# Substitutions at a nanobody interface with a flavobacterial monooxygenase

The target was an antibiotic biosynthesis monooxygenase from Flavobacteriia. Its binding site combined a helical surface of aromatic and charged side chains with neighbouring strand and loop residues.

Target sequence: MTTKVITRLVHLQITIDRCADFEAFVGPRMGRIAAQPGCLGVRLLHGQPGHYFTVSEWVEEKDLEAYRDSSLFAEIWPTVKPWFAAKAEAWTTTQIPF

Starting nanobody: QVQLQESGGGLVQAGGSLRLSCAASGNISGIYFQGWYRQAPGKEREFVAGITHKGYITYADSVKGRFTISRDNAKNTVYLQMNSLKPEDTAVYYCAVDRRDHGYDSIDDTYWGQGTQVTVSS

Predicted starting complex, target first:
């Protein structure tokens, strides 16, 4: 069986005075991301102050792209964008087993 | 490069209406999202309304039911019909577009208009 399970990594820098707003808005919506077709899981992680990561896994790349074109993404991304302190970064990866 | 031309702002009495326009030109292939943001004096910029290339529409809660976004694809222009305006809607309104290149791992590039003033008098 060939699999193309992918991991999507997103790094966001949020202005310090908007971090509480960001968590309050995005946190309750994470379950809806996890429920997207082909989503195998998603985590919202906080690192240094203002630095957030989402880590999501998808059955294949087309599922990630469908999410990025979805009404849910269109609800989330424009809302949080004014709070960015720097340009968002993202990577689509596959696991290397060892 | 994407160029954005906003128009339609002005002064209006509470309860009135205005229609904003934003025409996009330049490298418009790959526009994924077109929308409006606003910034009131002393406040941070906030999302107002947007429409995706697939036609999904999103409104901020504060304008839902009063504002309507639409798009004329032939003119690459989005419109914001603002009805039942309140003094709290007073702000500079910014058109924004997100452009997405083909291929995975692309990161959206956001282009902003210069803004148009909307003033709602009581």
């Amino acid at each position: 069986m060939t699999t193309k399970v992918i991991t999507r990594l997103v790094h966001l820098q949020i202005t310090i005075d908007r971090c509480a707003d960001f968590e309050a808005f995005v946190g309750p919506r994470m379950g809806r991301i996890a429920a997207q077709p082909g989503c195998l899981g998603v985590r919202l992680l906080h690192g240094q102050p203002g630095h957030y990561f989402t880590v999501s896994e998808w059955v294949e790349e087309k599922d990630l792209e469908a999410y990025r074109d979805s009404s849910l993404f269109a609800e989330i991304w424009p809302t949080v964008k004014p709070w960015f302190a720097a340009k968002a970064e993202a990577w689509t990866t596959t696991q290397i087993p060892f | 490069q994407v160029q954005l031309q906003e128009s339609g702002g002005g002064l209006v009495q509470a309860g009135g209406s205005l229609r904003l326009s934003c025409a996009a030109s330049g490298n418009i292939s790959g526009i994924y999202f077109q929308g409006w943001y606003r910034q009131a004096p002393g406040k941070e910029r906030e999302f107002v309304a947007g429409i995706t290339h697939k036609g999904y529409i999103t409104y901020a809660d504060s304008v839902k039911g009063r504002f309507t976004i639409s798009r004329d694809n032939a003119k690459n222009t989005v419109y914001l019909q603002m009805n039942s305006l309140k003094p709290e809607d007073t702000a500079v309104y910014y058109c924004a577009v997100d452009r997405r290149d083909h291929g995975y791992d692309s990161i959206d590039d956001t282009y902003w208009g210069q803004g148009t003033q909307v003033t709602v008098s009581s």

Residues are numbered sequentially along each chain, not by an antibody scheme, and belong to the nanobody unless assigned to the target. Initially, CDR1, CDR2 and the framework covered target helical residues between Asp69 and Pro82, while CDR3 reached target Arg68, Lys81 and the stretch from Lys87 to Thr92.

All structures and effects on binding were computed, not measured. Each mutant was made from, and compared with, the working design, the best found up to that point.

## Tyr32Trp, Asp98Ile and Asp105Pro

Tryptophan in place of Tyr32, isoleucine in place of Asp98 and proline in place of Asp105 were together expected to enhance affinity greatly. In CDR1, tyrosine had packed against target Phe73 alone, whereas the larger indole also reached target Ala74, Trp77 and Pro78. In CDR3, Ile98 packed against target Lys81, whose salt bridge passed from Asp98 to Asp108, previously paired with target Arg68. Pro105 lay against target Glu89 and Trp91, exchanging a hydrogen bond to target Thr92 for a backbone pairing with target Ala90.

Greater nonpolar burial and a stiffer loop may both have helped, though no contribution was isolated. This mutant became the working design.

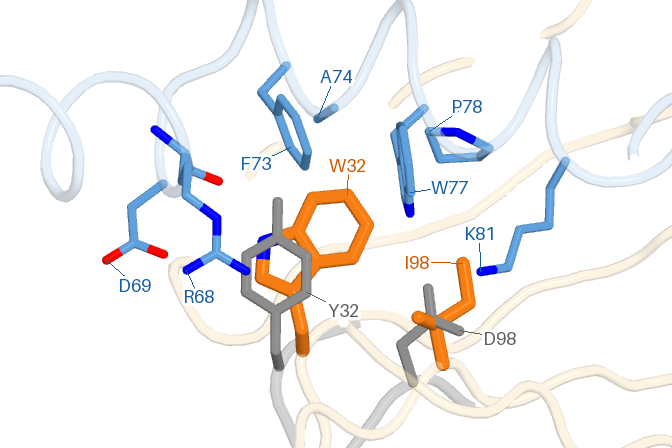
Tyr32Trp and Asp98Ile near target Phe73, Trp77 and Lys81, with old side chains gray, new ones orange and target residues blue. In every panel, a dashed line is a polar contact in that particular model; the text counts only contacts that most of the models share.

## Trp32Arg, Lys54His and Arg100Tyr

Arginine in place of Trp32, histidine in place of Lys54 and tyrosine in place of Arg100 were predicted to destabilize the complex severely. No reliable binding mode emerged. Plausibly, a charge suited the indole's nonpolar patch poorly, and target Asp69 was also deprived of both salt-bridge partners, Lys54 and Arg100.

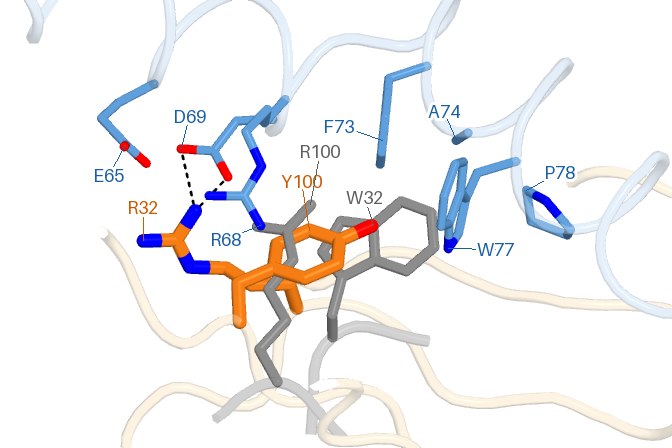
Trp32Arg and Arg100Tyr with target Arg68, Asp69, Phe73 and Trp77.

## Arg100Ile, Tyr104Gly and Thr110Asn

Expected affinity fell sharply with isoleucine in place of Arg100, glycine in place of Tyr104 and asparagine in place of Thr110, all in CDR3. Isoleucine could reproduce neither arginine's salt bridge to target Asp69 nor its hydrogen bond to the backbone of target Arg68. Glycine gave up the ring packing against target Trp91, while position 110 still only grazed target Lys81.

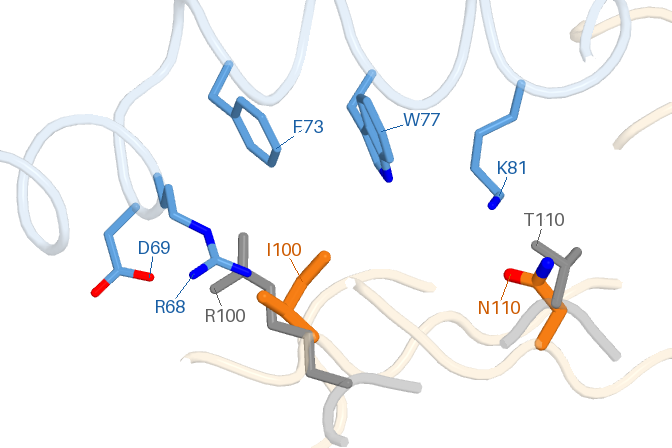
Arg100Ile and Thr110Asn with target Arg68, Asp69 and Lys81.

## Ile98Leu, Tyr104Pro and Pro105Val

Leucine in place of Ile98, proline in place of Tyr104 and valine in place of Pro105 were expected to reduce affinity greatly. Leucine still met target Lys81, but positions 104 and 105 both lost target Trp91, and the backbone pairing with target Ala90 disappeared. Moving the proline probably reshaped CDR3, and new hydrogen bonds from Ser106 did not compensate.

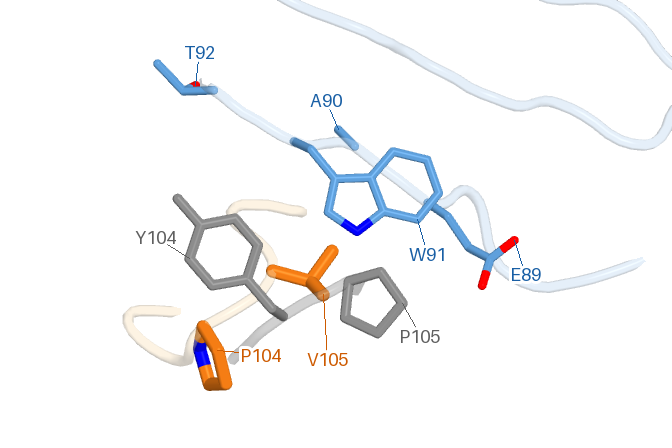
Pro105Val and Tyr104Pro beside target Glu89, Ala90 and Trp91.

## Thr110Gly

Glycine in place of Thr110 was predicted to destabilize the complex. Neither residue made much contact with target Lys81, but nearby Asp108 traded its salt bridge to that lysine for a backbone hydrogen bond and packing against target Trp77. Threonine may therefore have acted indirectly, supporting a loop shape that flexible glycine did not hold.

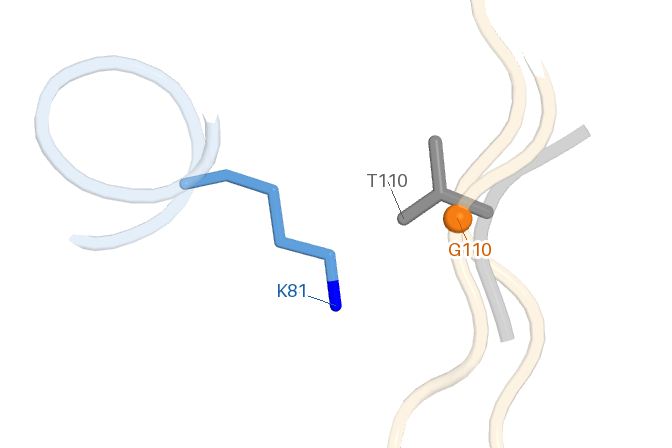
Thr110Gly beside target Lys81.

## Tyr56His, Thr58Lys and Pro105Glu

Predicted affinity was essentially unchanged by histidine in place of Tyr56, lysine in place of Thr58 and glutamate in place of Pro105. In CDR2, His56 hydrogen-bonded to the backbone of target Asp69, and Lys58 to target Ser71. These gains may have balanced the loss of the Lys54 salt bridge and of CDR3's backbone pairing with target Ala90. The mutant was not retained.

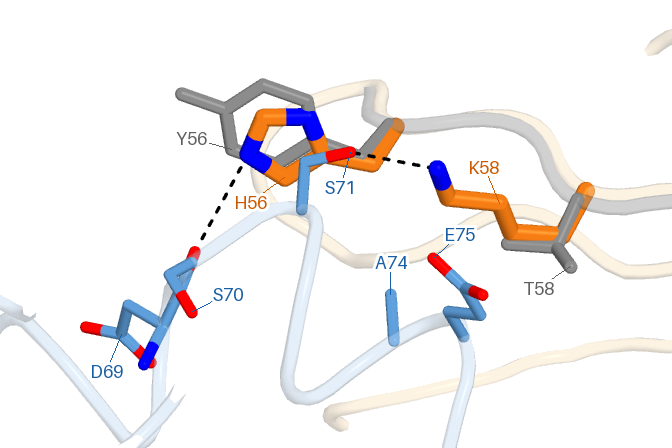
Tyr56His and Thr58Lys with target Asp69, Ser71 and Glu75.

## Phe33Ile, Tyr56His and Ile107Pro

A large destabilization was predicted for isoleucine in place of Phe33, histidine in place of Tyr56 and proline in place of Ile107. Each position kept its packing partners, but Trp32 left target Ala74, Trp77 and Pro78 for target Arg68. Displacement of the indole may explain the loss, although its cause was not isolated.

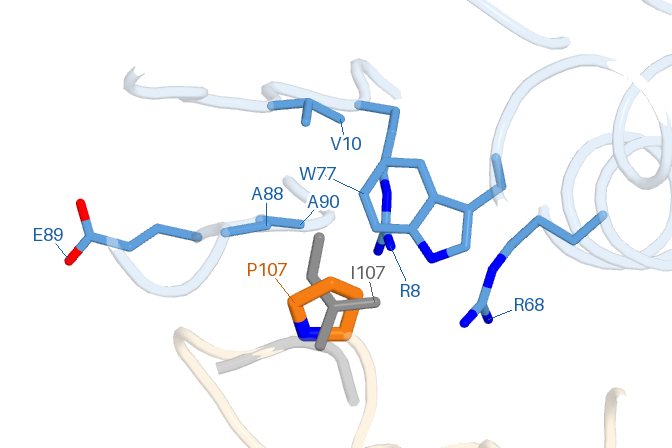
Ile107Pro with target Trp77, Ala88, Glu89 and Ala90.

## Lys54Arg, Tyr56Ser and Asp109Glu

Arginine in place of Lys54, serine in place of Tyr56 and glutamate in place of Asp109 were expected to reduce affinity substantially. Arginine preserved the salt bridge to target Asp69, but the small serine no longer reached target Ser70. Glutamate lost aspartate's salt bridge to target Lys87, suggesting that this pairing depended on length as well as charge.

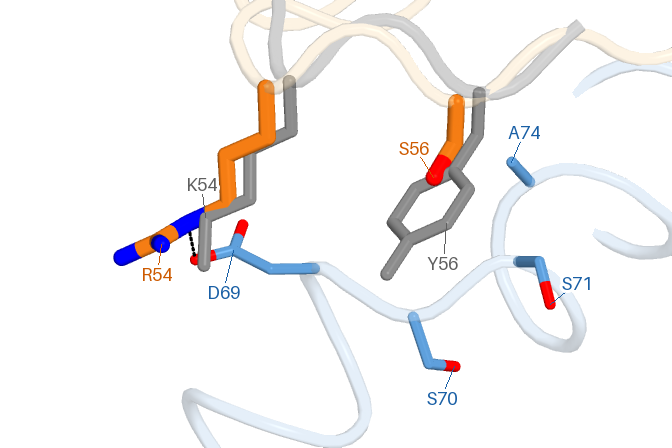
Tyr56Ser and Lys54Arg with target Asp69, Ser70 and Ser71.

## Trp32Ile, Tyr56Glu and Arg100Gln

With isoleucine in place of Trp32, glutamate in place of Tyr56 and glutamine in place of Arg100, the complex was predicted to be far less stable. The nanobody could not be placed with confidence. Two aromatic packing surfaces were gone, and the more negative charge probably suited the region around target Asp69 poorly.

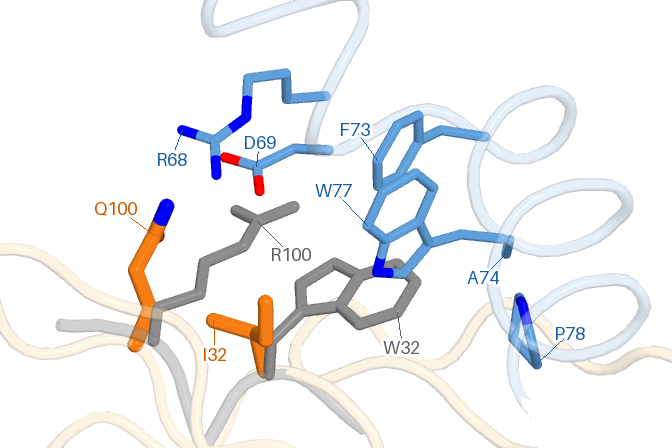
Trp32Ile and Arg100Gln, overlaid on the working design's pose, with target Asp69, Phe73 and Trp77.

## Trp32Val, His53Arg and Lys54Arg

Valine in place of Trp32, with arginine in place of both His53 and Lys54, was predicted to destabilize the complex strongly. Val32 and Arg53 found no consistent partner, and Arg54 only brushed target Asp69. The nanobody shifted, separating Phe33 from target Pro78 and framework Tyr37 from target Pro82. Valine may have been too small to anchor CDR1, though the arginines could also have contributed.

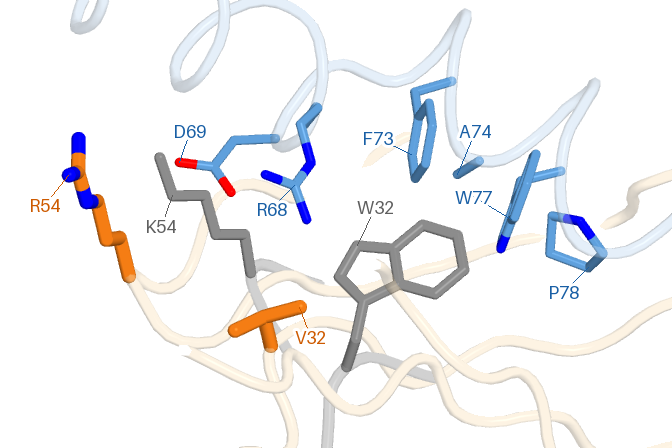
Trp32Val and Lys54Arg with target Asp69, Phe73 and Pro78.

## Thr52Gln, Arg100Tyr and Ser106Met

Glutamine in place of Thr52, tyrosine in place of Arg100 and methionine in place of Ser106 were expected to reduce affinity. Gln52 hydrogen-bonded to target Asp69, Tyr100 did so to target Glu65, and Met106 packed against target Trp77 and Ala90. These additions apparently failed to offset the loss of arginine's salt bridge to target Asp69 and its bond to the backbone of target Arg68.

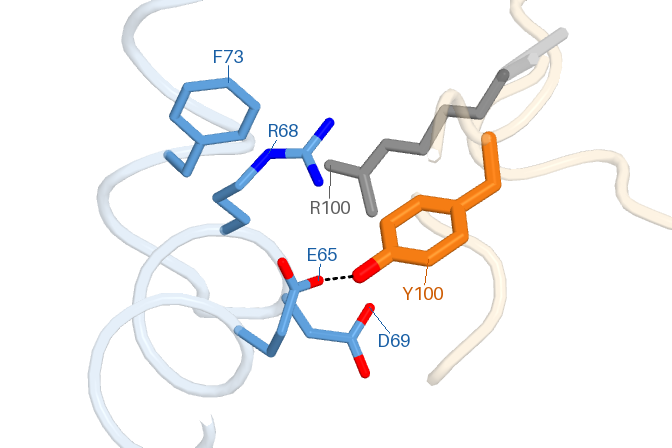
Arg100Tyr with target Glu65, Arg68 and Asp69.

## Tyr56His

On its own, histidine in place of Tyr56 left predicted stability about the same and was not adopted. The smaller ring still covered target Ser70 and Ser71. It added a hydrogen bond to the backbone of target Asp69 while Lys54 lost its salt bridge there, possibly an even exchange.

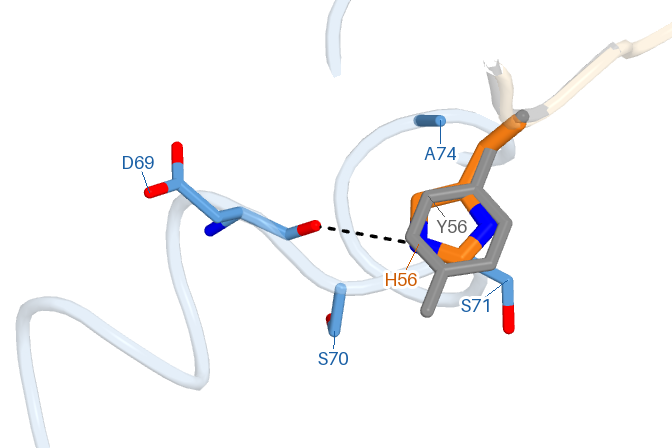
Tyr56His with target Asp69, Ser70 and Ser71.

## Phe33Leu

Leucine in place of Phe33 was predicted to stabilize the complex. Both side chains packed against target Pro78 from CDR1. Elsewhere, Phe47 lost target Thr79, Lys54 its salt bridge and Thr58 its hydrogen bond to target Ala74, so the contacts did not explain the gain. Leucine may simply have fitted the proline ring better. This mutant became the working design.

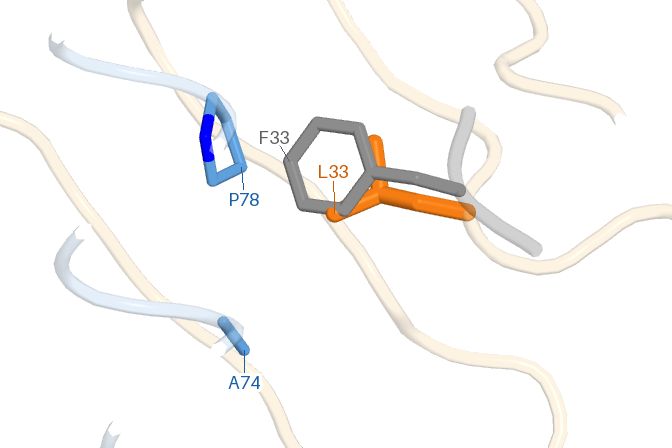
Phe33Leu beside target Ala74 and Pro78.

## Arg100Phe, Asp108Met and Asp109Trp

A steep drop in affinity was expected from phenylalanine in place of Arg100, methionine in place of Asp108 and tryptophan in place of Asp109. No dependable arrangement of the complex was found. The original residues had formed salt bridges with target Asp69, Lys81 and Lys87, respectively, and hydrophobic bulk was apparently no substitute for that charge matching.

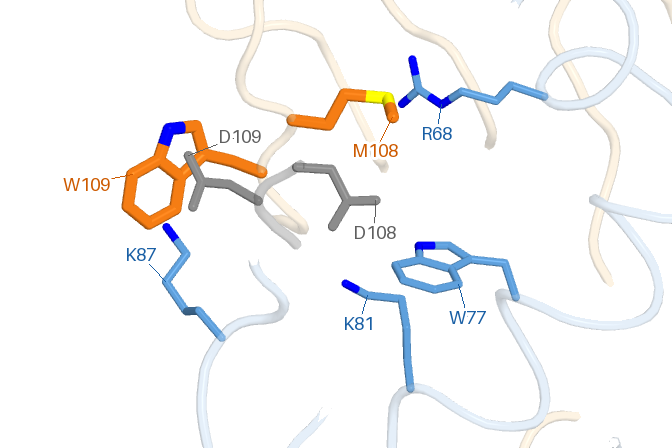
Asp108Met and Asp109Trp, overlaid on the working design's pose, with target Trp77, Lys81 and Lys87.

## Ser106Ile

Isoleucine in place of Ser106 had no appreciable effect on predicted affinity and was not kept. Serine had only skimmed target Lys87 and Ala88. Isoleucine packed against the lysine, and Ile107 gained a backbone hydrogen bond with the alanine, but these extra contacts seemed to add little.

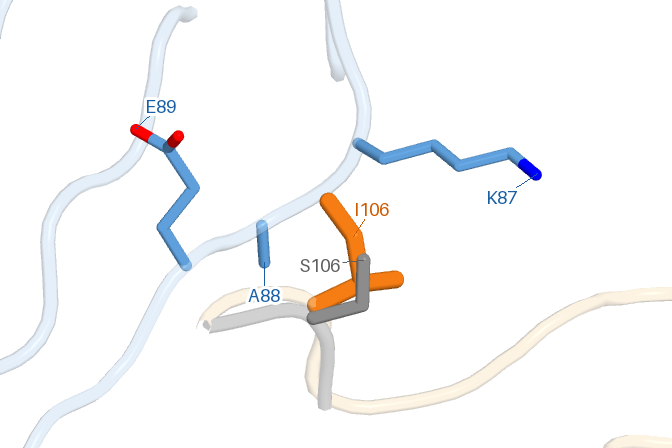
Ser106Ile with target Lys87, Ala88 and Glu89.

## His102Thr

Threonine in place of His102 was predicted to leave stability much as it was. Neither residue engaged the target consistently, as would fit a CDR3 position outside the interface. The working design kept histidine.

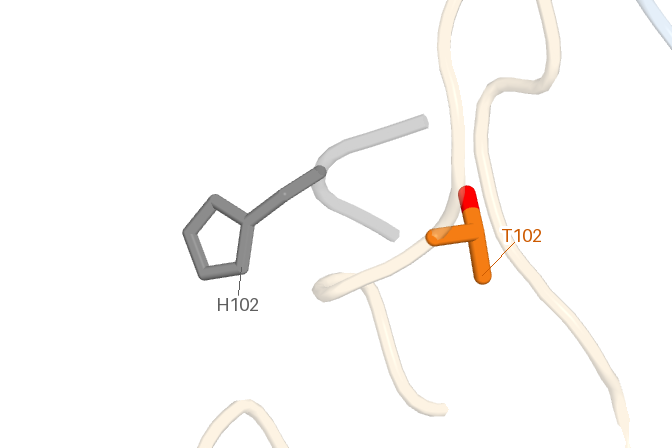
His102Thr, with no target residue near enough to be drawn.

## Thr58Tyr

Tyrosine in place of Thr58 was expected to reduce affinity. Threonine had rested against target Ala74, whereas tyrosine lay against target Glu75 instead. Size alone seemed an unlikely cause, since the long lysine tolerated earlier in combination had kept contact with that alanine. A rigid ring may have adapted less readily.

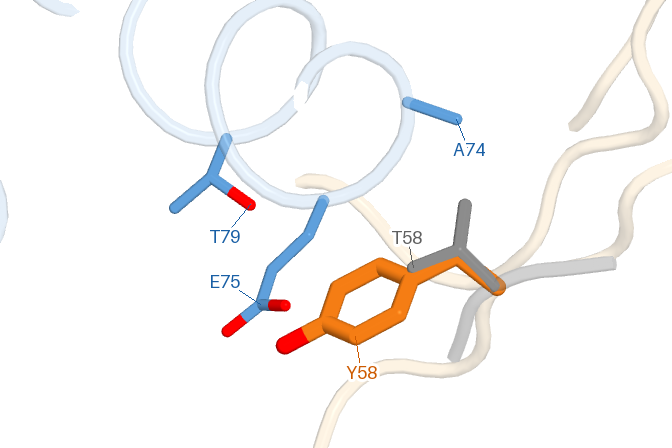
Thr58Tyr with target Ala74, Glu75 and Thr79.

## Trp32Leu, Ile98Leu and Thr110Gln

Leucine in place of both Trp32 and Ile98, with glutamine in place of Thr110, was predicted to destabilize the complex greatly. Leu32 left the nonpolar patch, although Leu98 reached target Phe73 and Trp77 and Gln110 packed against target Lys81. Tyr37 and Arg100 lost their hydrogen bonds to the target backbone, suggesting that the repacked interface sat less well on the helical surface.

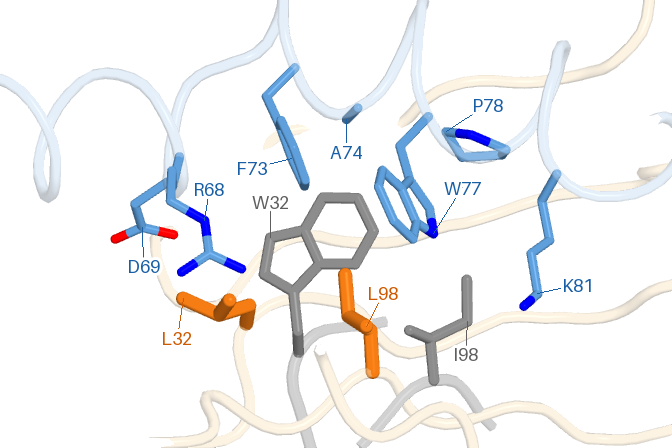
Trp32Leu and Ile98Leu with target Phe73, Trp77 and Lys81.

## Leu33Phe, Pro105Arg and Ile107Leu

Lower affinity was expected with phenylalanine in place of Leu33, arginine in place of Pro105 and leucine in place of Ile107. Arg105 lacked the backbone pairing with target Ala90, Leu107 lost target Glu89, and Tyr104 parted from target Trp91. A looser hold on the strand probably added to the cost of reversing the earlier gain at position 33.

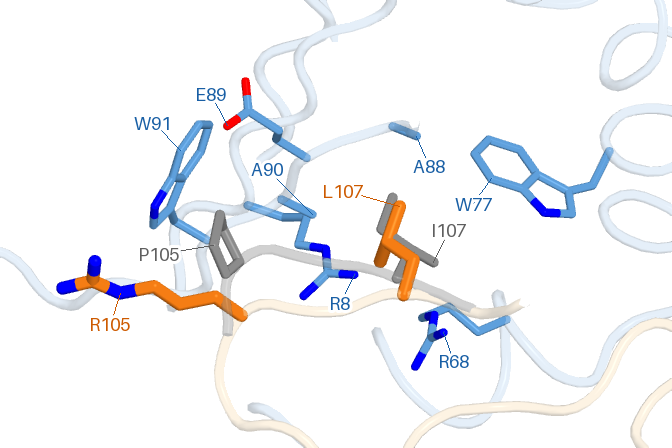
Ile107Leu and Pro105Arg with target Trp77, Glu89, Ala90 and Trp91.

## The resulting design and the target's preferences

The best design carried tryptophan in place of Tyr32, leucine in place of Phe33, isoleucine in place of Asp98 and proline in place of Asp105. Its interface was modelled with confidence, and its expected affinity was far above that of the starting nanobody.

Final sequence: QVQLQESGGGLVQAGGSLRLSCAASGNISGIWLQGWYRQAPGKEREFVAGITHKGYITYADSVKGRFTISRDNAKNTVYLQMNSLKPEDTAVYYCAVIRRDHGYPSIDDTYWGQGTQVTVSS

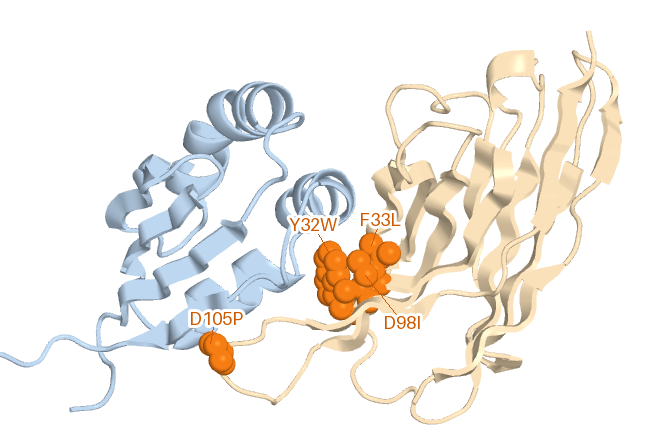
The whole final complex, with the target pale blue, the nanobody pale orange and side chains differing from the start as orange spheres.

The predictions favored a nonpolar centre, with tryptophan at position 32 across target Phe73, Ala74, Trp77 and Pro78, leucine at 33 against target Pro78, and isoleucine at 98 beside target Lys81. Along target residues 88 to 91, they favored a CDR3 that packed through Tyr104, Pro105 and Ile107 and paired with the backbone. Around these patches they preferred complementary charges: Arg100 for target Asp69, Asp108 for target Lys81 and Asp109 for target Lys87. Histidine at 56, threonine at 102 and isoleucine at 106 were tolerated without benefit.

Single substitutions argued against tyrosine at 58 and glycine at 110. The predictions also disfavored every mutant that replaced Trp32, Arg100 or the aspartates at 108 and 109, although those substitutions always came in combination and their individual costs remained uncertain.